# Mutating a nanobody against coenzyme PQQ synthesis protein D

The target is coenzyme PQQ synthesis protein D from Pelotomaculum: MKPDSRYALRAGTRFRHEDFGGIVYQRDADRLHIIRSRLAVRLLTLAGTGTVNEIAAGLAAGSSNEKAVRDRVLEALCRLEELGIIYEIQHLDNAAEGAGMPDLADHRQV

Starting nanobody (both chains numbered sequentially): QVQLQESGGGLVQAGGSLRLSCAASGSISDIWLMGWYRQAPGKQREFVAISIRTYTYYAGSVKGRFTISRDNAKNTVYLQMNSLEPEDTAVYYCNVDDDSGDYWGQGTQVTVSA

All structures and effects on binding are predictions from computer modelling, not measurements.

## Trial 1: Y55L + Y57M

This CDR2 pair was expected to hurt binding badly. Y55 had rested against target Y25, D30, R31 and L32 and hydrogen-bonded to the D30 backbone, whereas leucine only grazed L32. M57 still met target F20 and I34 but lost tyrosine's hydrogen bond to R36. Nonpolar replacements apparently could not do both jobs of a tyrosine.

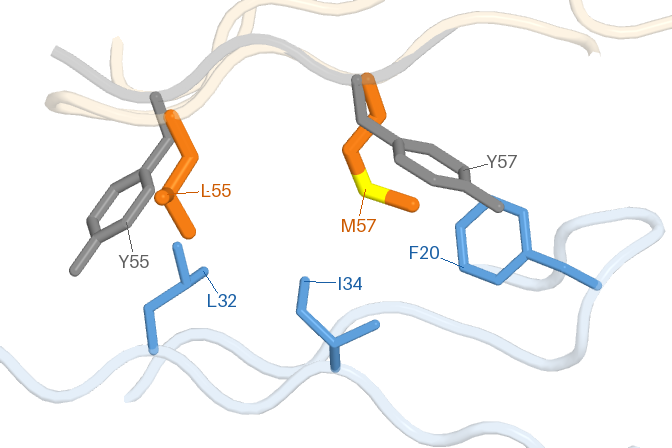
Y55L + Y57M near target F20, L32 and I34, with old side chains gray (overlaid on the new pose), new ones orange and target residues blue. Here and below, any dashes link polar atoms that lie close in one sampled model; only those that persist from model to model count as bonds in the text.

## Trial 2: I52L

I52L, in CDR2, was also expected to hurt greatly. Isoleucine had leaned on target Y25, but the leucine variant could not be placed reliably. Since the two are isomers, shape probably mattered more than hydrophobicity.

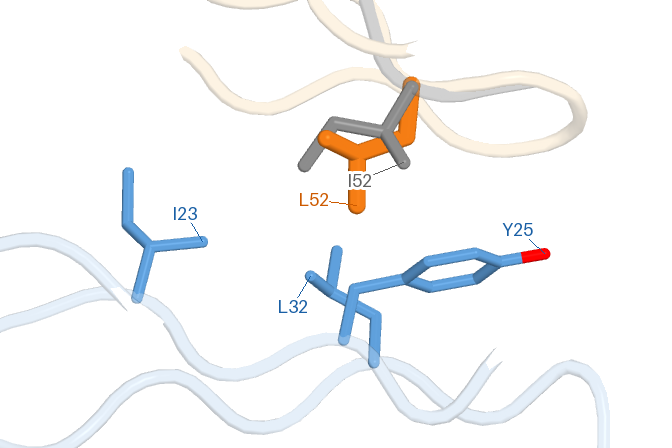
I52L overlaid on the parent's pose, beside target I23, Y25 and L32.

## Trial 3: R53M + Y57S + N95I

Together, these mutations were expected to hurt. CDR2 position 53 traded contact with target D30 for Y25. Serine at 57 gave up target F20 and the R36 hydrogen bond, merely brushing I34. In CDR3, isoleucine could not reproduce N95's hydrogen bond to target R16. Either lost bond may have contributed.

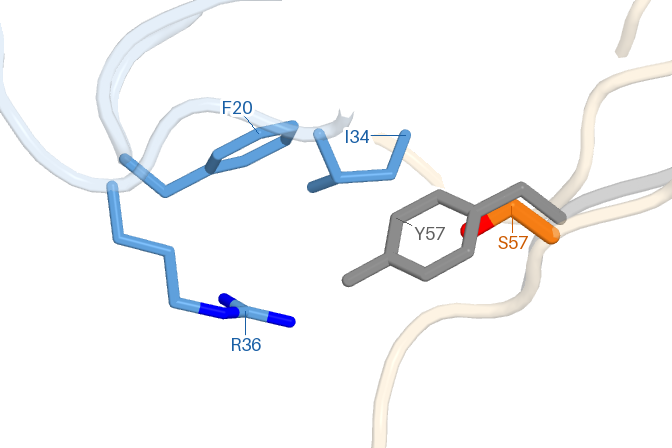
Y57S with target F20, I34 and R36.

## Trial 4: W32L + D99N

The prediction for this pair was that it would hurt severely. In CDR1, the broad W32 ring had covered target strand residues R14, F15, R16 and Y25; leucine reached only R14 and Y25. In CDR3, neutralizing D99 reduced its salt bridge with target R14 to a hydrogen bond.

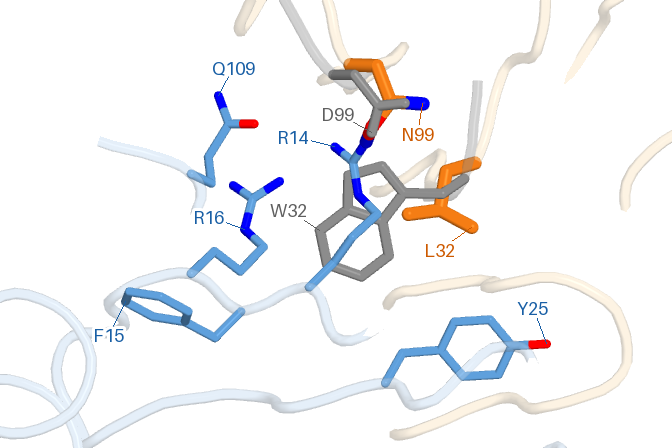
W32L + D99N with target R14, F15, R16 and Y25.

## Trial 5: I52Y + R53D

These neighboring mutations were expected to hurt a great deal. The parent touched target Y25 and D30 here, while the variant's binding geometry was uncertain. Tyrosine may have been too bulky, and aspartate may have repelled target D30.

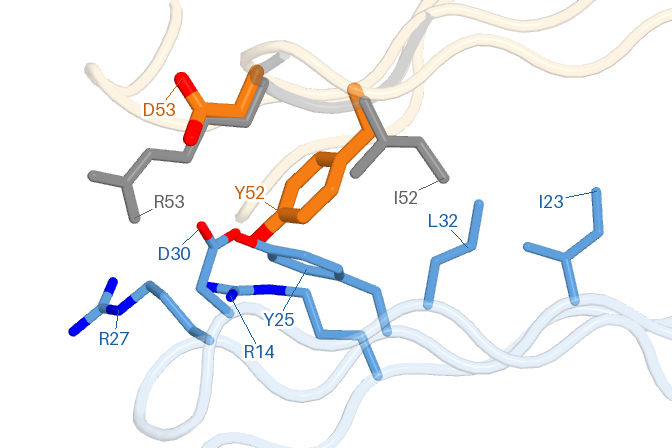
I52Y + R53D overlaid on the parent's pose, near target Y25, R27 and D30.

## Trial 6: L33I + R53H

Little change in binding was expected, and the parent was retained. In CDR1, isoleucine preserved L33's contact with target R16. Histidine only skimmed target Y25 and D30, suggesting that R53's contact with D30 was dispensable.

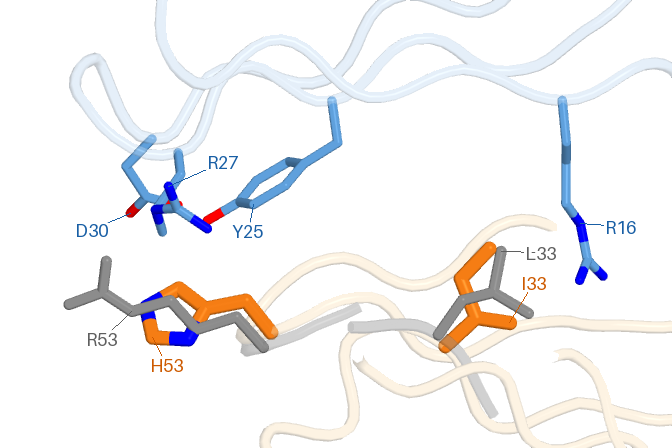
L33I + R53H with target R16, Y25, R27 and D30.

## Trial 7: L33E + Y55I + Y57Q

This combination was expected to hurt heavily. No dependable pose emerged, leaving the cause unclear. It put a charge where leucine had met target R16 and removed the tyrosines that had bonded to target D30 and R36.

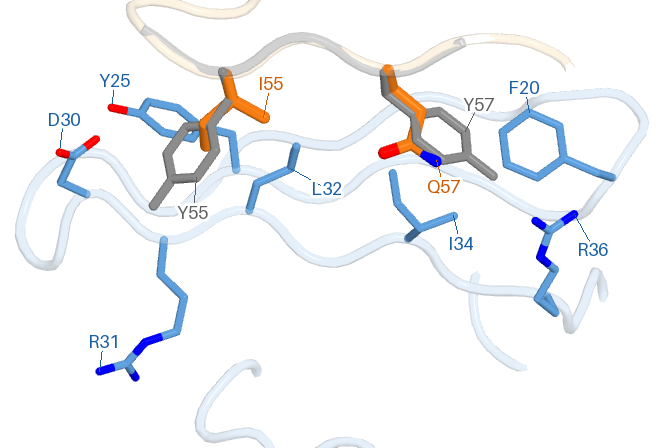
Y55I + Y57Q overlaid on the parent's pose, near target F20, D30, L32 and R36.

## Trial 8: W32E

On its own, W32E was expected to hurt. Glutamate formed salt bridges with target R14 and the helix residue R27, but surrendered tryptophan's broad packing, and binder R53 now lay near the like-charged R27. Exposed charge pairs seemed a poor substitute for a large ring.

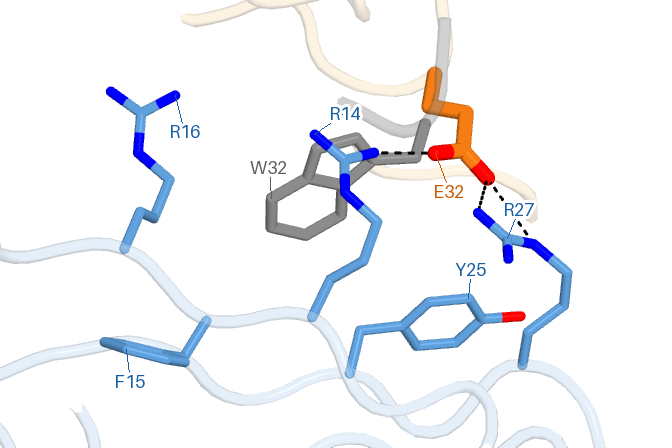
W32E with target R14, F15, R16, Y25 and R27.

## Trial 9: I52V + R53G

This pair was expected to help, and it became the parent. Valine kept target Y25 and added L32, while glycine made only faint contact with Y25 and D30. Binder T54 now settled against target D30, gaining hydrogen bonds that included a backbone one. The smaller residues may have let CDR2 sit closer, though neither was tested alone.

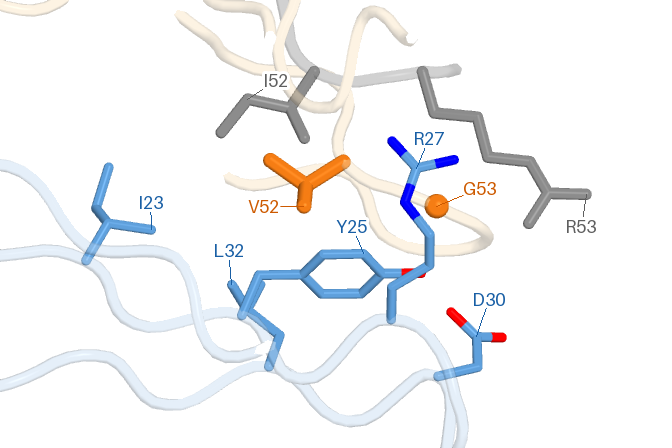
I52V + R53G with target Y25, D30 and L32.

## Trial 10: D30Q

Mutating the binder's own D30, in CDR1, was expected to make no real difference, so the parent stayed. Aspartate and glutamine both just grazed target R27, consistent with a peripheral position.

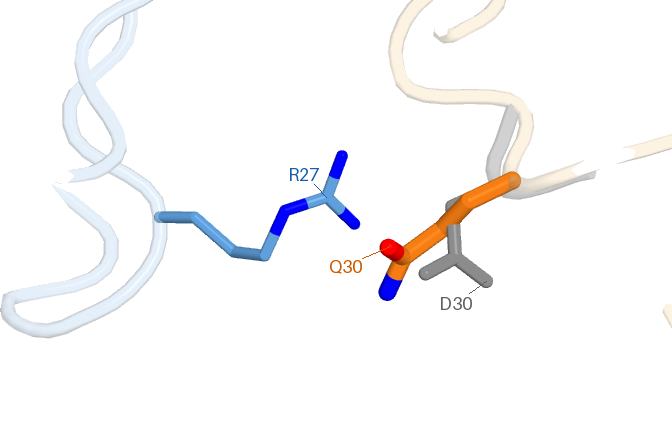
Binder D30Q beside target R27.

## Trial 11: Y55H

Y55H was expected to help and was carried forward. Histidine let go of target R31 but kept D30, L32 and the hydrogen bond to the D30 backbone. Binder W32 and L33 both gained contact with target I23. A smaller ring that could still donate a hydrogen bond perhaps allowed a snugger fit.

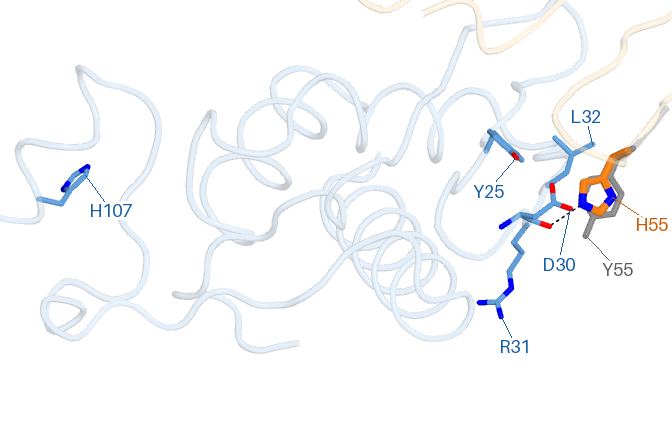
Y55H with target Y25, D30, R31 and L32.

## Trial 12: L33Y + Y57L + D99Y

These three were expected to hurt. Y33 retained target R16 and I23 and bonded to E18, but the binder's framework Y37 lost its R16 hydrogen bond and E18 packing. L57 touched target F20 and I34 without bonding to R36, and Y99 replaced the R14 salt bridge with simple contact. The polar losses probably outweighed the gains.

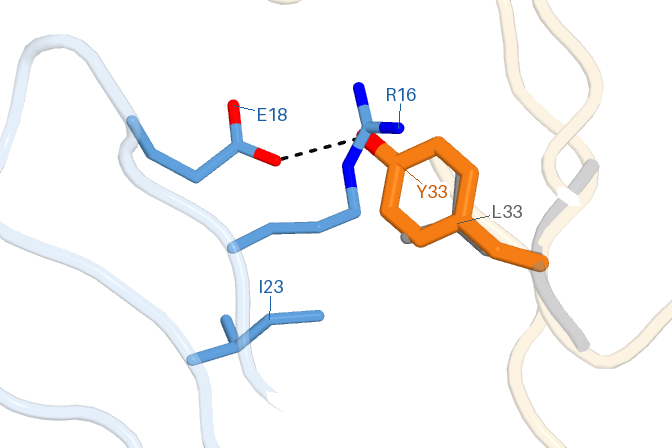
L33Y with target R16, E18 and I23, the parent overlaid on the new pose.

## Trial 13: I28T + V52I + H55Y

One CDR1 mutation plus two reversions was expected to hurt. Neither residue at 28 engaged the target consistently. I52 lost target L32, and although Y55 regained R31, binder W32 and L33 slipped off target I23. This supported the idea that compact CDR2 residues fitted better.

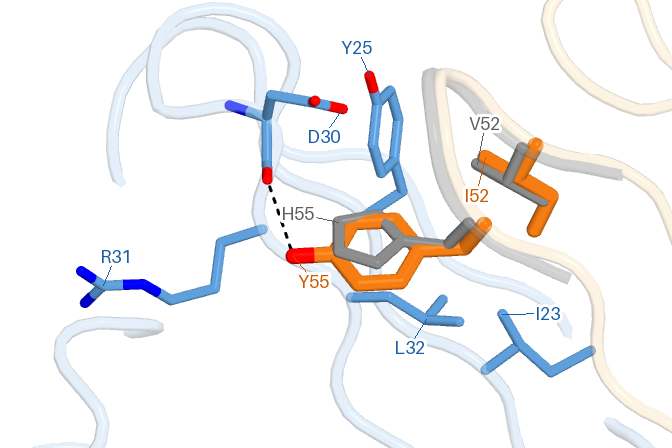
V52I + H55Y with target I23, Y25, R31 and L32.

## Trial 14: I50M + T54Y + H55M

Changing these CDR2 residues was expected to hurt. M50 added target E18 to its I23 contact, and M55 spread across Y25, D30, R31 and L32. However, positions 54 and 55 forfeited their hydrogen bonds to target D30, while binder W32 lost F15 and L33 lost I23. Wider nonpolar contact apparently did not compensate.

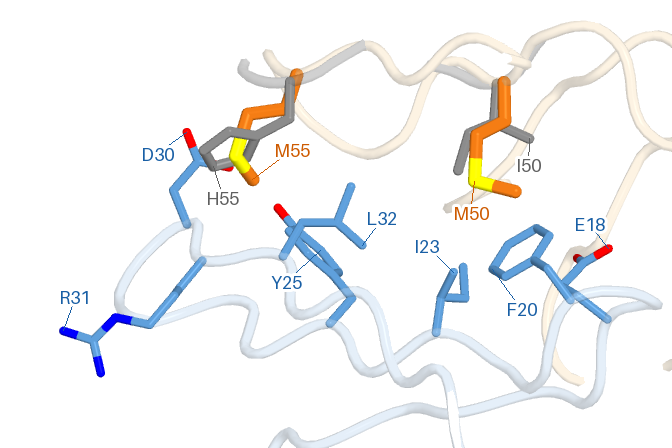
I50M + H55M with target E18, I23, Y25, D30 and L32.

## Trial 15: L33P + D99N

This variant was expected to hurt sharply. Proline abandoned target R16 and I23, scarcely reaching Y25, and neighboring W32 came away from target R14, F15 and R16. Proline may have distorted CDR1. N99 exchanged its salt bridge with target R14 for a backbone hydrogen bond. New contacts from binder D97 to R14 and framework F47 to I23 were seemingly insufficient.

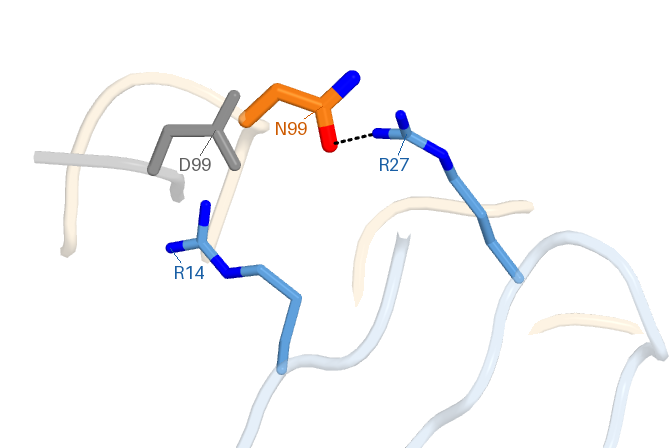
D99N with target R14 and R27.

## Trial 16: I50V + T56P + D98T

The trio was expected to help and became the parent. Valine touched target I23 just as isoleucine had, and neither 56 in CDR2 nor 98 in CDR3 made lasting contact before or after. The contacts did not explain the gain.

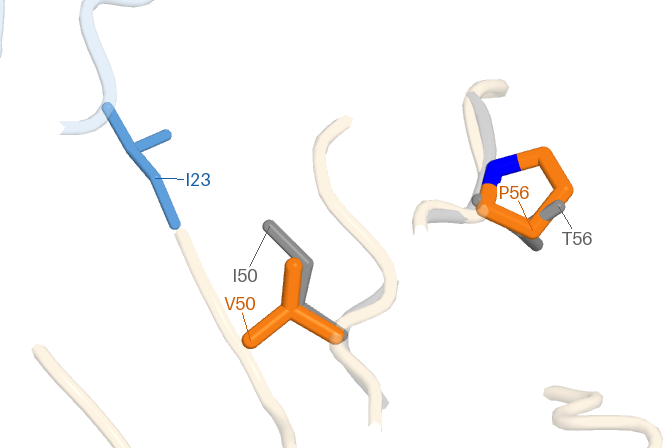
I50V + T56P with target I23.

## Trial 17: L33Y + D97E

This pair was expected to hurt. Y33 again added a hydrogen bond to target E18, and in CDR3 the longer E97 kept the salt bridge with target R16 but no longer packed against it. Binder F47 gained target I23, while V50 lost it and Y57 lost F20. The larger side chains may have shifted the fit.

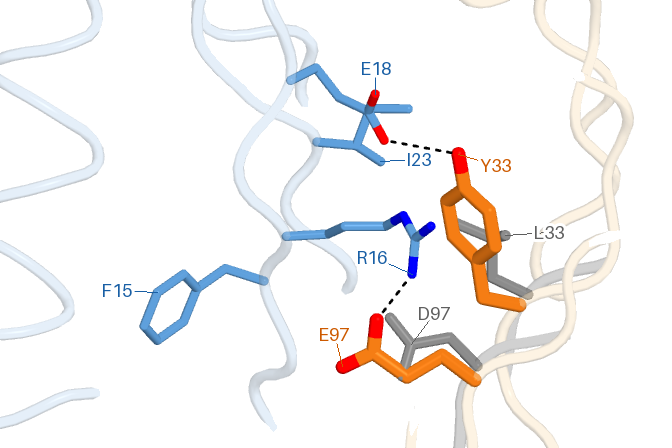
L33Y + D97E with target F15, R16, E18 and I23.

## What the target wants

The best design came from trial 16 and carried I50V + I52V + R53G + Y55H + T56P + D98T. It had a confidently modelled interface and was predicted to bind far better than the starting nanobody.

Final sequence: QVQLQESGGGLVQAGGSLRLSCAASGSISDIWLMGWYRQAPGKQREFVAVSVGTHPYYAGSVKGRFTISRDNAKNTVYLQMNSLEPEDTAVYYCNVDTDSGDYWGQGTQVTVSA

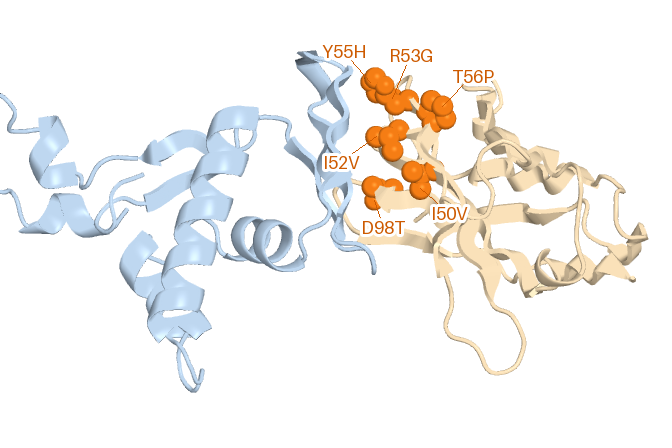
The final complex, with the target pale blue, the binder pale orange and mutated side chains as orange spheres.

The predictions favored a large aromatic at binder position 32, spanning target R14, F15, R16, I23 and Y25, with a medium aliphatic residue beside it at 33. The best design met the target's arginines with binder D99 at R14 and with D97, N95 and Y37 at R16, while binder F47 rested on target F20.

In CDR2, they favored compact residues: valines at 50 and 52 against target I23, Y25 and L32, glycine at 53, and T54 and H55 hydrogen-bonding to target D30. Y57 supplied both a ring for target F20 and I34 and a hydroxyl for R36.

The predictions argued against leucine or tyrosine at 52, glutamate at 32, and nonpolar residues at 55. Variants that replaced Y57, neutralized D99 or put proline, tyrosine or glutamate at 33 also fared worse. Apart from those at 32 and leucine at 52, these mutations appeared only in combinations, so their individual costs remained uncertain.